# Redesigning a minibinder for cyanobacterial Tr

The target is Tr, from Cyanobacteriota: MMLPRRSSNDSHPPIRWIVGTTVGLLASASLPLSTLWQSGYAQSFTEEEIGNYAAAILAIEEIRTDAYGNISDLLTIANEDVTRHDLRCVSADSLTQMPRTVRSPVRRLLVNYCNNAKDLIEESGLTVQLFNAITAAHREDEALTEQIQLEIARQQ

The starting binder is a 73-residue minibinder: MITAKELYKEMQRLYFNLASAKKGDFNSPLAEKRGLKSLKIIQKEYKEIVKTISEKDKKILDKELEKIIKLLN

Folding the sequences together gives this model.
Amino acid sequence: MMLPRRSSNDSHPPIRWIVGTTVGLLASASLPLSTLWQSGYAQSFTEEEIGNYAAAILAIEEIRTDAYGNISDLLTIANEDVTRHDLRCVSADSLTQMPRTVRSPVRRLLVNYCNNAKDLIEESGLTVQLFNAITAAHREDEALTEQIQLEIARQQ
Amino acid sequence: MITAKELYKEMQRLYFNLASAKKGDFNSPLAEKRGLKSLKIIQKEYKEIVKTISEKDKKILDKELEKIIKLLN
């Protein structure tokens, strides 16, 4: 027998919003070294934008895990290798290679997730374009990835 | 106690979550960190049942576990 479902109370701080930045004077005399070395990516994204990105990631995490878990269950039953399919929100090609028995339910799960994720991104104060820009940038920038992970940790 | 079939499903869910995080939209920088935590839980669960399951099931679970570990490298 599985244990009762746990509450998700530990995923969100109660009400505290933006932590850390209190004063508009971000041009303090001593910049962190990591800020200086991020000239191509960190200079393109403000601390507020990174904070909103972290909030969006935290808000999306549960629905992403649920959607991709349910898709995995369908693909496992169909004996499909999950790595053979491109399940990006805009990709129709991955679904055309999928067996017809699971194509419709997988599409439904993916479309529902992508729409809900878009709403959560916008509610966090980002455009989808900016969110995707930060996502793409941190994949190629280890320092930016670390900055995002620290911010996610601060918001938990 | 978890069954071999239930553990296989958990391994498949973890594998897919990690694989999709590398390729999908709205990737979470959390995915690898939480994936390592989930892997430790799965390995503990596997150790609890490995001596009581069939050799056929053990072979299947070993293969799936190897796939997960490979993704995390």
């Amino acid at each position: 027998m599985m244990l009762p479902r746990r509450s998700s109370n530990d995923s969100h701080p109660p009400i505290r919003w933006i932590v850390g930045t209190t004063v508009g004077l971000l041009a303090s005399a001593s910049l962190p070294l990591s800020t200086l070395w991020q000239s191509g990516y960190a200079q393109s994204f403000t601390e507020e934008e990174i904070g909103n990105y972290a909030a969006a990631i935290l808000a999306i995490e549960e629905i992403r895990t649920d959607a991709y878990g349910n898709i995995s269950d369908l693909l496992t039953i169909a004996n499909e290798d999950v790595t053979r399919h491109d399940l990006r929100c805009v990709s129709a090609d991955s679904l055309t290679q999928m067996p017809r028995t699971v194509r419709s339910p997988v599409r439904r799960l993916l479309v529902n997730y992508c729409n809900n994720a878009k709403d959560l991104i916008e509610e966090s104060g980002l455009t989808v374009q900016l969110f995707n820009a930060i996502t793409a940038a941190h994949r190629e920038d280890e320092a930016l990835t670390e900055q995002i992970q620290l911010e996610i940790a601060r918001q938990q | 106690m978890i069954t071999a079939k239930e553990l296989y499903k958990e391994m498949q869910r973890l594998y897919f979550n990690l694989a999709s995080a590398k390729k999908g939209d709205f990737n979470s920088p959390l995915a690898e960190k939480r994936g390592l935590k989930s892997l430790k839980i799965i390995q503990k669960e596997y150790k609890e049942i490995v001596k009581t399951i069939s050799e056929k099931d053990k072979k299947i679970l070993d293969k799936e576990l190897e796939k997960i570990i490979k993704l995390l490298n």

All structures and binding outcomes here are computed predictions; none are measured.

## 1. K23N

The binder's K23, in its first helix, hydrogen-bonds to the backbone of target T83. Versus the starting design, our first incumbent, K23N is predicted to bind worse and is dropped. The variant cannot be placed reliably on the target, so its contacts are unknown. Asparagine may be too short to reach T83.

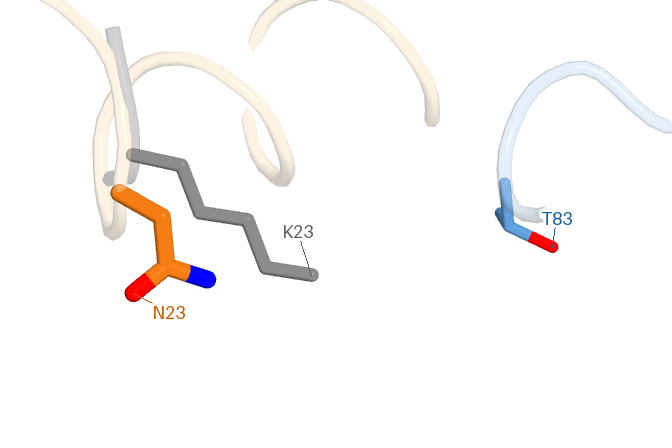
K23N near target T83, with the old side chain in gray, the new one in orange and target residues in blue. Each close-up shows one of several predicted models, with close polar atoms joined by dashes; the text counts only contacts that most of the models share.

## 2. K9N

K9, earlier in the same helix, forms a salt bridge with target D73. The K9N variant's predicted binding parallels the incumbent's, so lysine stays. N9 only grazes target T76, but the binder repositions, and its R13 gains contact with target D73 and a hydrogen bond to the backbone of G69. These gains may offset the lost bridge.

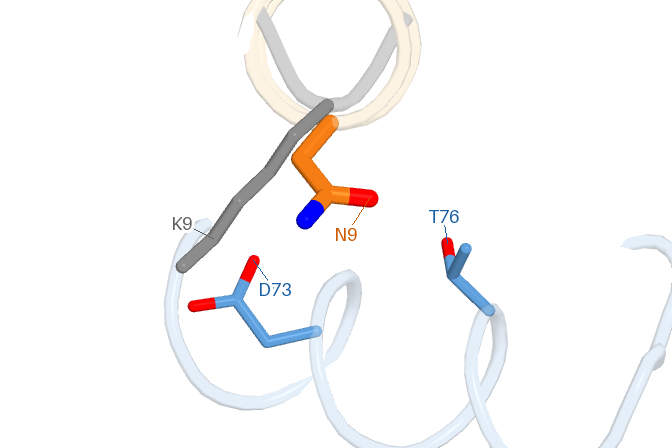
K9N with target D73 and T76.

## 3. F16M

F16, in the first helix, rests against target Y68, I71, S72, V82 and L87. Binding is modelled for F16M, which helps greatly and becomes the incumbent.

M16 keeps these contacts except I71. Elsewhere, the binder's R13 backbone hydrogen-bonds to target S72, its S20 meets target R64, and its K67 forms a salt bridge with target D81. Flexible methionine probably fits this largely hydrophobic patch better than a rigid ring, letting the helix settle closer.

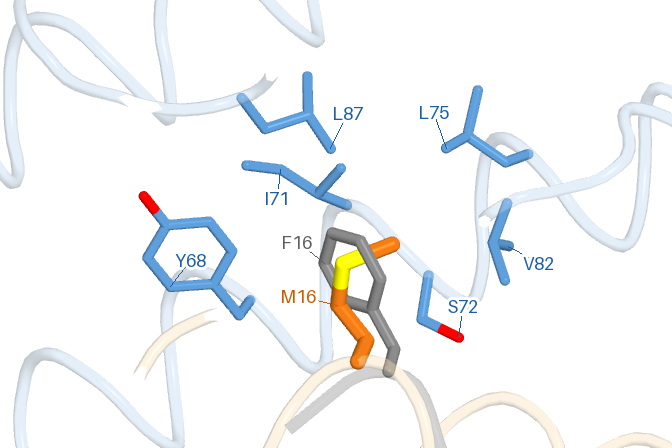
F16M among target Y68, I71, S72, L75, V82 and L87.

## 4. P29Q and R34I

The binder's loop residue P29 touches target Q149 and I152, while R34, in the second helix, forms a salt bridge with target E61. The short version for P29Q with R34I: much worse predicted binding, and neither is kept. No dependable bound arrangement emerges. Losing proline's rigidity or arginine's charge could be responsible, and this variant cannot separate them.

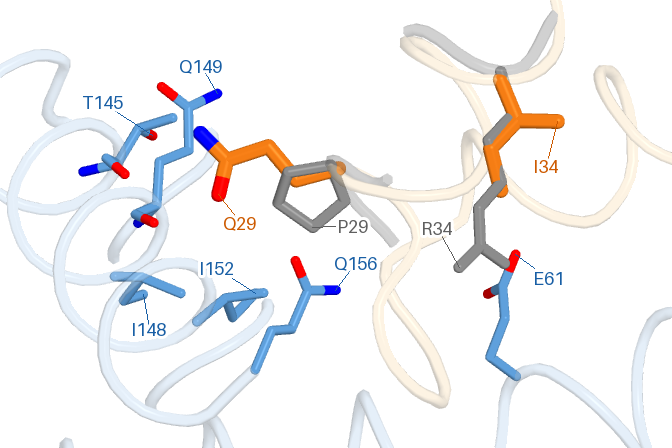
P29Q and R34I laid onto the earlier design's pose, near target E61, Q149 and I152.

## 5. N27S

N27, in the binder's loop, leans on target H138 and hydrogen-bonds to it. If N27S is introduced, binding is expected to improve, so it joins the incumbent. S27 hydrogen-bonds to target R139 instead. A small hydroxyl may reach this partner with less crowding than the amide causes beside H138.

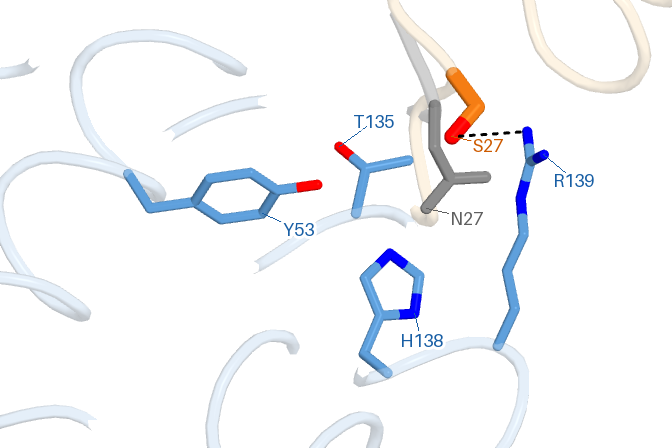
N27S with target T135, H138 and R139.

## 6. R34K

Here the binder's R34, paired with target E61, is replaced alone. The R34K variant is set against the incumbent, and its predicted binding is about the same, so arginine stays. K34 preserves the salt bridge, suggesting that either positive side chain serves.

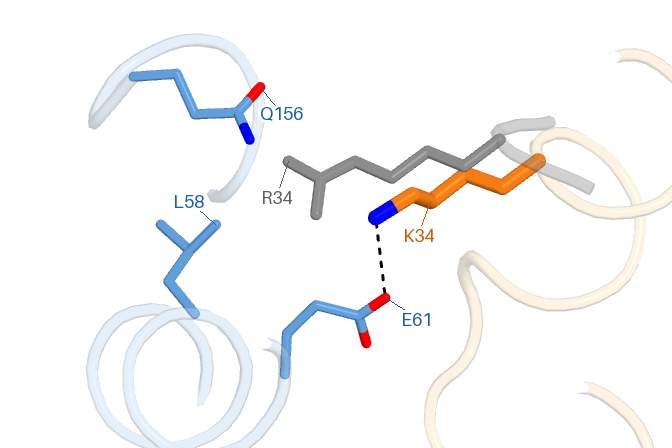
R34K with target L58, E61 and Q156.

## 7. K9R and D25Y

The binder's K9 pairs with target D73. Its loop residue D25 lies against target R88 and C89, hydrogen-bonding to the C89 backbone. Versus the incumbent, K9R with D25Y is predicted to bind far worse and is discarded.

R9 retains the salt bridge, but Y25 leaves the aspartate's site and merely brushes target T135 and R139. The binder's S27 also loses its bond to R139. This points toward the bulky tyrosine disturbing the loop, although neither replacement is tested alone.

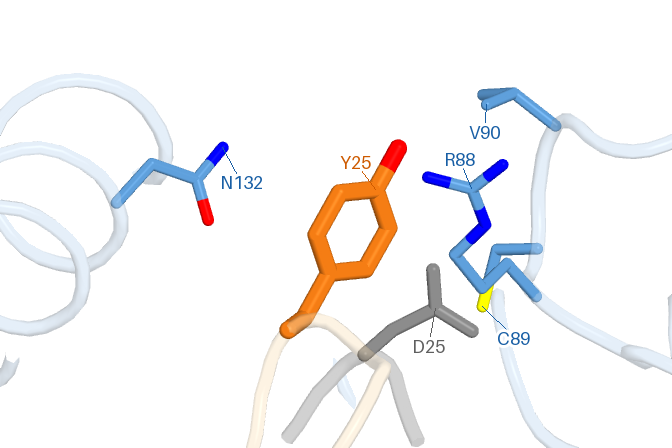
D25Y with target R88, C89, V90 and N132.

## 8. Q12W

Q12, in the binder's first helix, touches target V82 and hydrogen-bonds through its own backbone to target S72. The Q12W variant's predicted binding underperforms the incumbent's by a wide margin, and glutamine stays.

W12 hydrogen-bonds to target T76, but both original contacts disappear. So do contacts from binder Y8, K9 and R13 to target T76, D73 and S72, respectively. The large indole probably props the helix away from the surface.

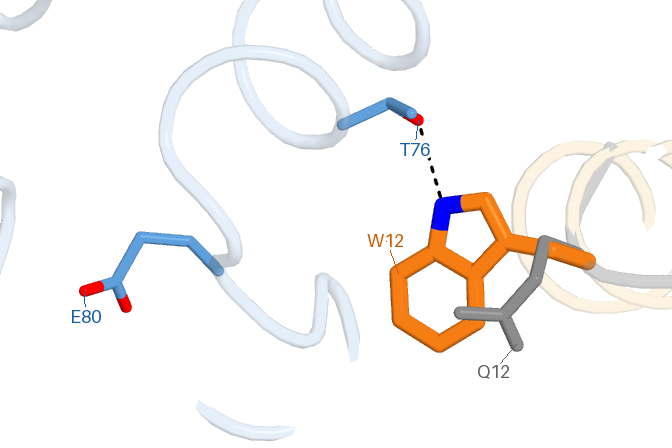
Q12W near target T76 and E80, with the old binder laid onto the new pose.

## 9. R13L

The binder's R13 forms a salt bridge with target D73, lies against G69 and hydrogen-bonds to its backbone, and uses its own backbone to bond to S72. Binding is modelled for R13L, which hurts badly and is not kept.

L13 only skims target Y68, G69 and S72. The binder moves, and its Y8, K9 and Q12 lose contacts too. Leucine has no charge or side-chain hydrogen-bond donor, so it likely removes an anchor for the helix.

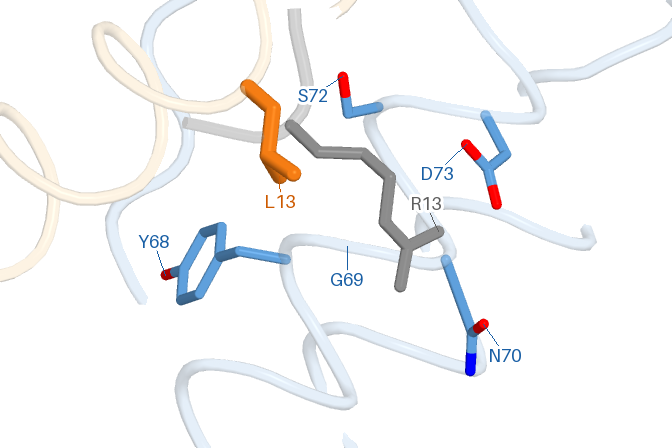
R13L with target Y68, G69, S72 and D73.

## 10. N17S and S20K

Binder N17 and S20, a helical turn apart, both hydrogen-bond to target R64, and S20 also nestles against R64 and Y68. The short version for N17S with S20K: far weaker predicted binding, leaving the incumbent unchanged.

The modelled placement is too uncertain to supply contacts. A long, positive lysine might crowd or repel R64, and serine at 17 might fall short of it, but either could be the cause.

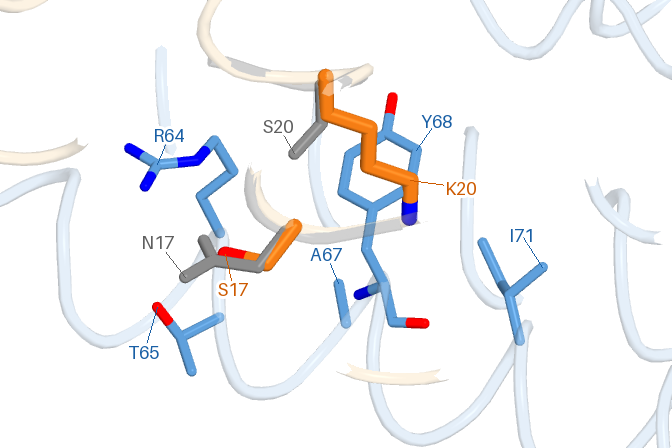
N17S and S20K laid onto the earlier design's pose, near target R64, T65 and Y68.

## 11. K22I

K22, near the end of the binder's first helix, hydrogen-bonds to target R139 through its backbone. If K22I is introduced, binding is expected to improve, and it is carried forward.

I22 keeps that bond, while binder K9 and P29 lose contact with target D73 and Q149, respectively. The contacts do not explain the gain; removing a positive charge in the neighborhood of R139 is one possibility.

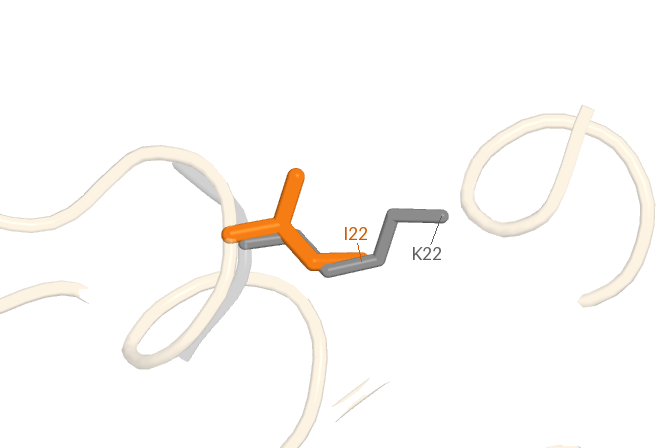
K22I, with no target residue close enough to be drawn.

## 12. K9H and D25F

Binder K9 now only grazes target D73, while D25 still holds target R88 and C89. K9H with D25F is set against the incumbent, and its predicted binding is far inferior, so both are dropped.

H9 finds no consistent partner. F25 contacts target L87, C89, Y113 and C114, but its ring cannot hydrogen-bond to the C89 backbone. The binder shifts: its F26 meets target R64, A67 and Y68, while its Y8 and Q12 lose their hold. An aromatic at 25 is again the suspect, again without being isolated.

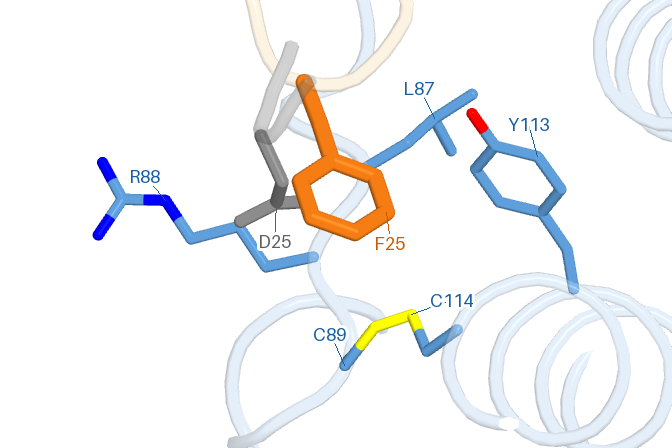
D25F with target L87, R88, C89, Y113 and C114.

## 13. Q12N and F26Y

Binder Q12 contacts target S72 and V82, and the loop's F26 sits among target I60, Y113, A117, I121 and F131. Versus the incumbent, Q12N with F26Y is predicted to bind better, and both are kept.

N12 retains glutamine's contacts and adds a hydrogen bond to target T76, while binder K9 returns to target D73. Y26 occupies the same hydrophobic pocket as before. The shorter amide may reach T76 without tryptophan's crowding, but the credit belongs to the pair.

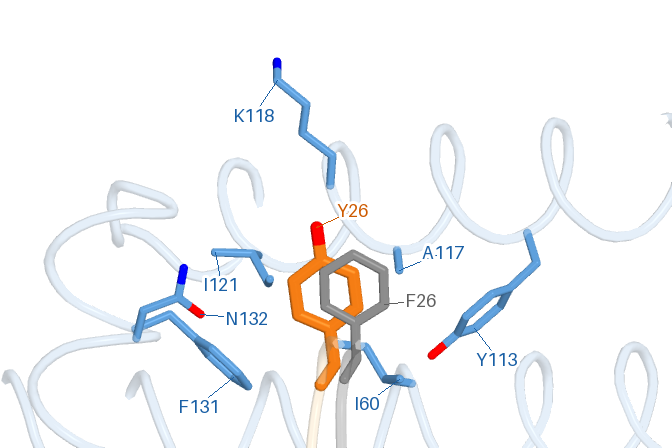
F26Y among target I60, Y113, A117, I121 and F131.

## 14. R13L

In the updated binder, R13 still contacts target G69 and S72 and pairs with D73. The R13L variant's predicted binding falls far below the incumbent's, so arginine stays. L13 touches only G69, and binder K9 loses contact with D73. A large loss in both backgrounds supports arginine's role as an anchor.

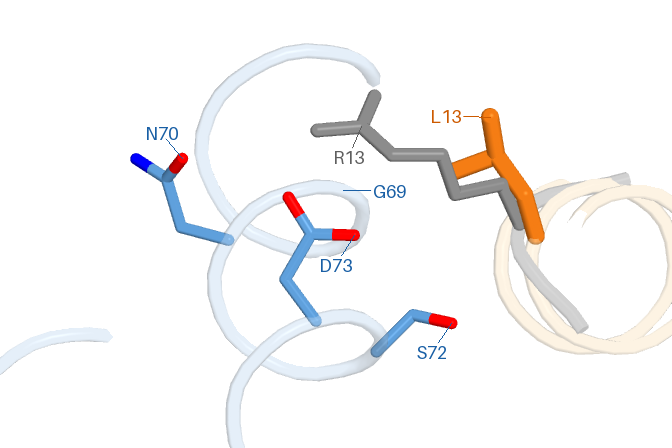
R13L with target G69, N70, S72 and D73.

## 15. Y15E

Y15, in the binder's first helix, rests on target T83. Binding is modelled for Y15E, which hurts and is discarded. E15 brings a negative charge near target D81, and binder K67 loses contact with T83. Repulsion and lost packing probably outweigh the accompanying gains: binder E64 moves away from D81, and the N17 backbone bonds to target R64.

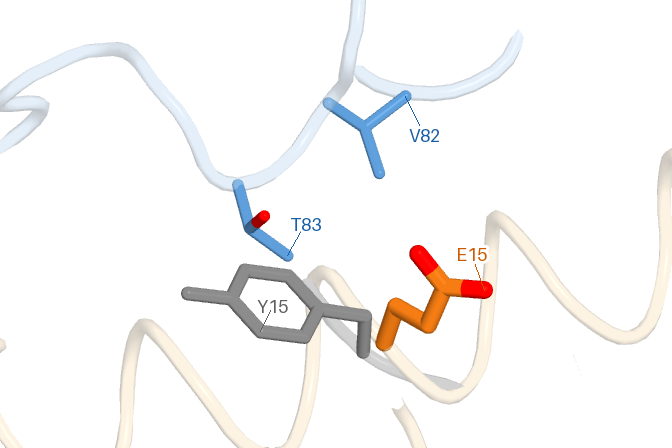
Y15E with target V82 and T83.

## 16. L30V

The binder's loop residue L30 touches target I152. The short version for L30V: better predicted binding, so it becomes the incumbent.

V30 contacts both Q149 and I152. Binder M16 reaches target L75, N17 hydrogen-bonds to target E61, and the D25 backbone bonds to target R64, although binder R34 loses its bridge to E61. The smaller side chain may let the loop sit more snugly.

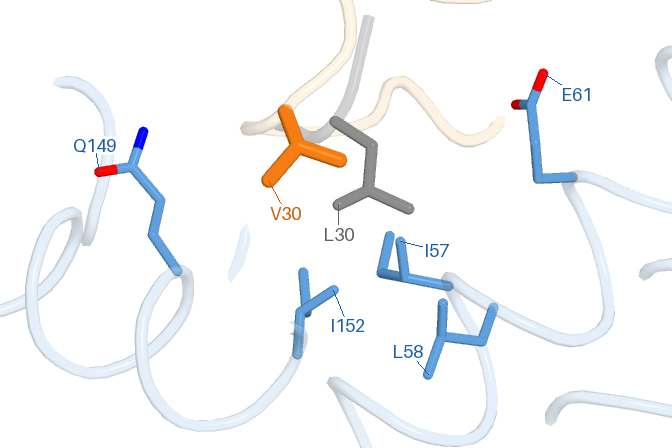
L30V with target I57, L58, E61, Q149 and I152.

## The final design and what Tr favors

The best design overall carries Q12N, F16M, K22I, F26Y, N27S and L30V: MITAKELYKEMNRLYMNLASAIKGDYSSPVAEKRGLKSLKIIQKEYKEIVKTISEKDKKILDKELEKIIKLLN

Its modelled interface is confident, and it is predicted to bind far better than the starting design.

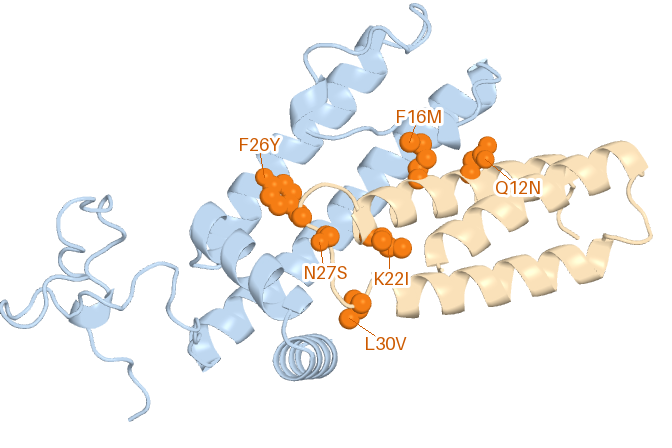
The final complex, with the target pale blue, the binder pale orange and side chains that differ from the start as orange spheres.

Along the binder's first helix, the predictions favor arginine at 13 for target D73 and flexible methionine at 16 for the patch around target Y68, L75, V82 and L87. They also favor a compact amide at 12 and tyrosine at 15. In the final model, binder N17 hydrogen-bonds to target E61 and T65, and the small S20 fits against target R64. Isoleucine is preferred to lysine at 22, and lysine to asparagine at 23.

In the loop, the favored design has aspartate at 25 for the target's C89 backbone, an aromatic at 26 for the pocket around I121 and F131, serine at 27 for R139, and proline at 29 and valine at 30 against I152. The salt bridges from binder positions 9 and 34 appear more dispensable.

The predictions argue against tryptophan at 12, leucine at 13, and a negative charge at 15 near target D81. Aromatics at 25, lysine at 20 and loss of proline at 29 also deserve caution, though that evidence comes only from paired replacements.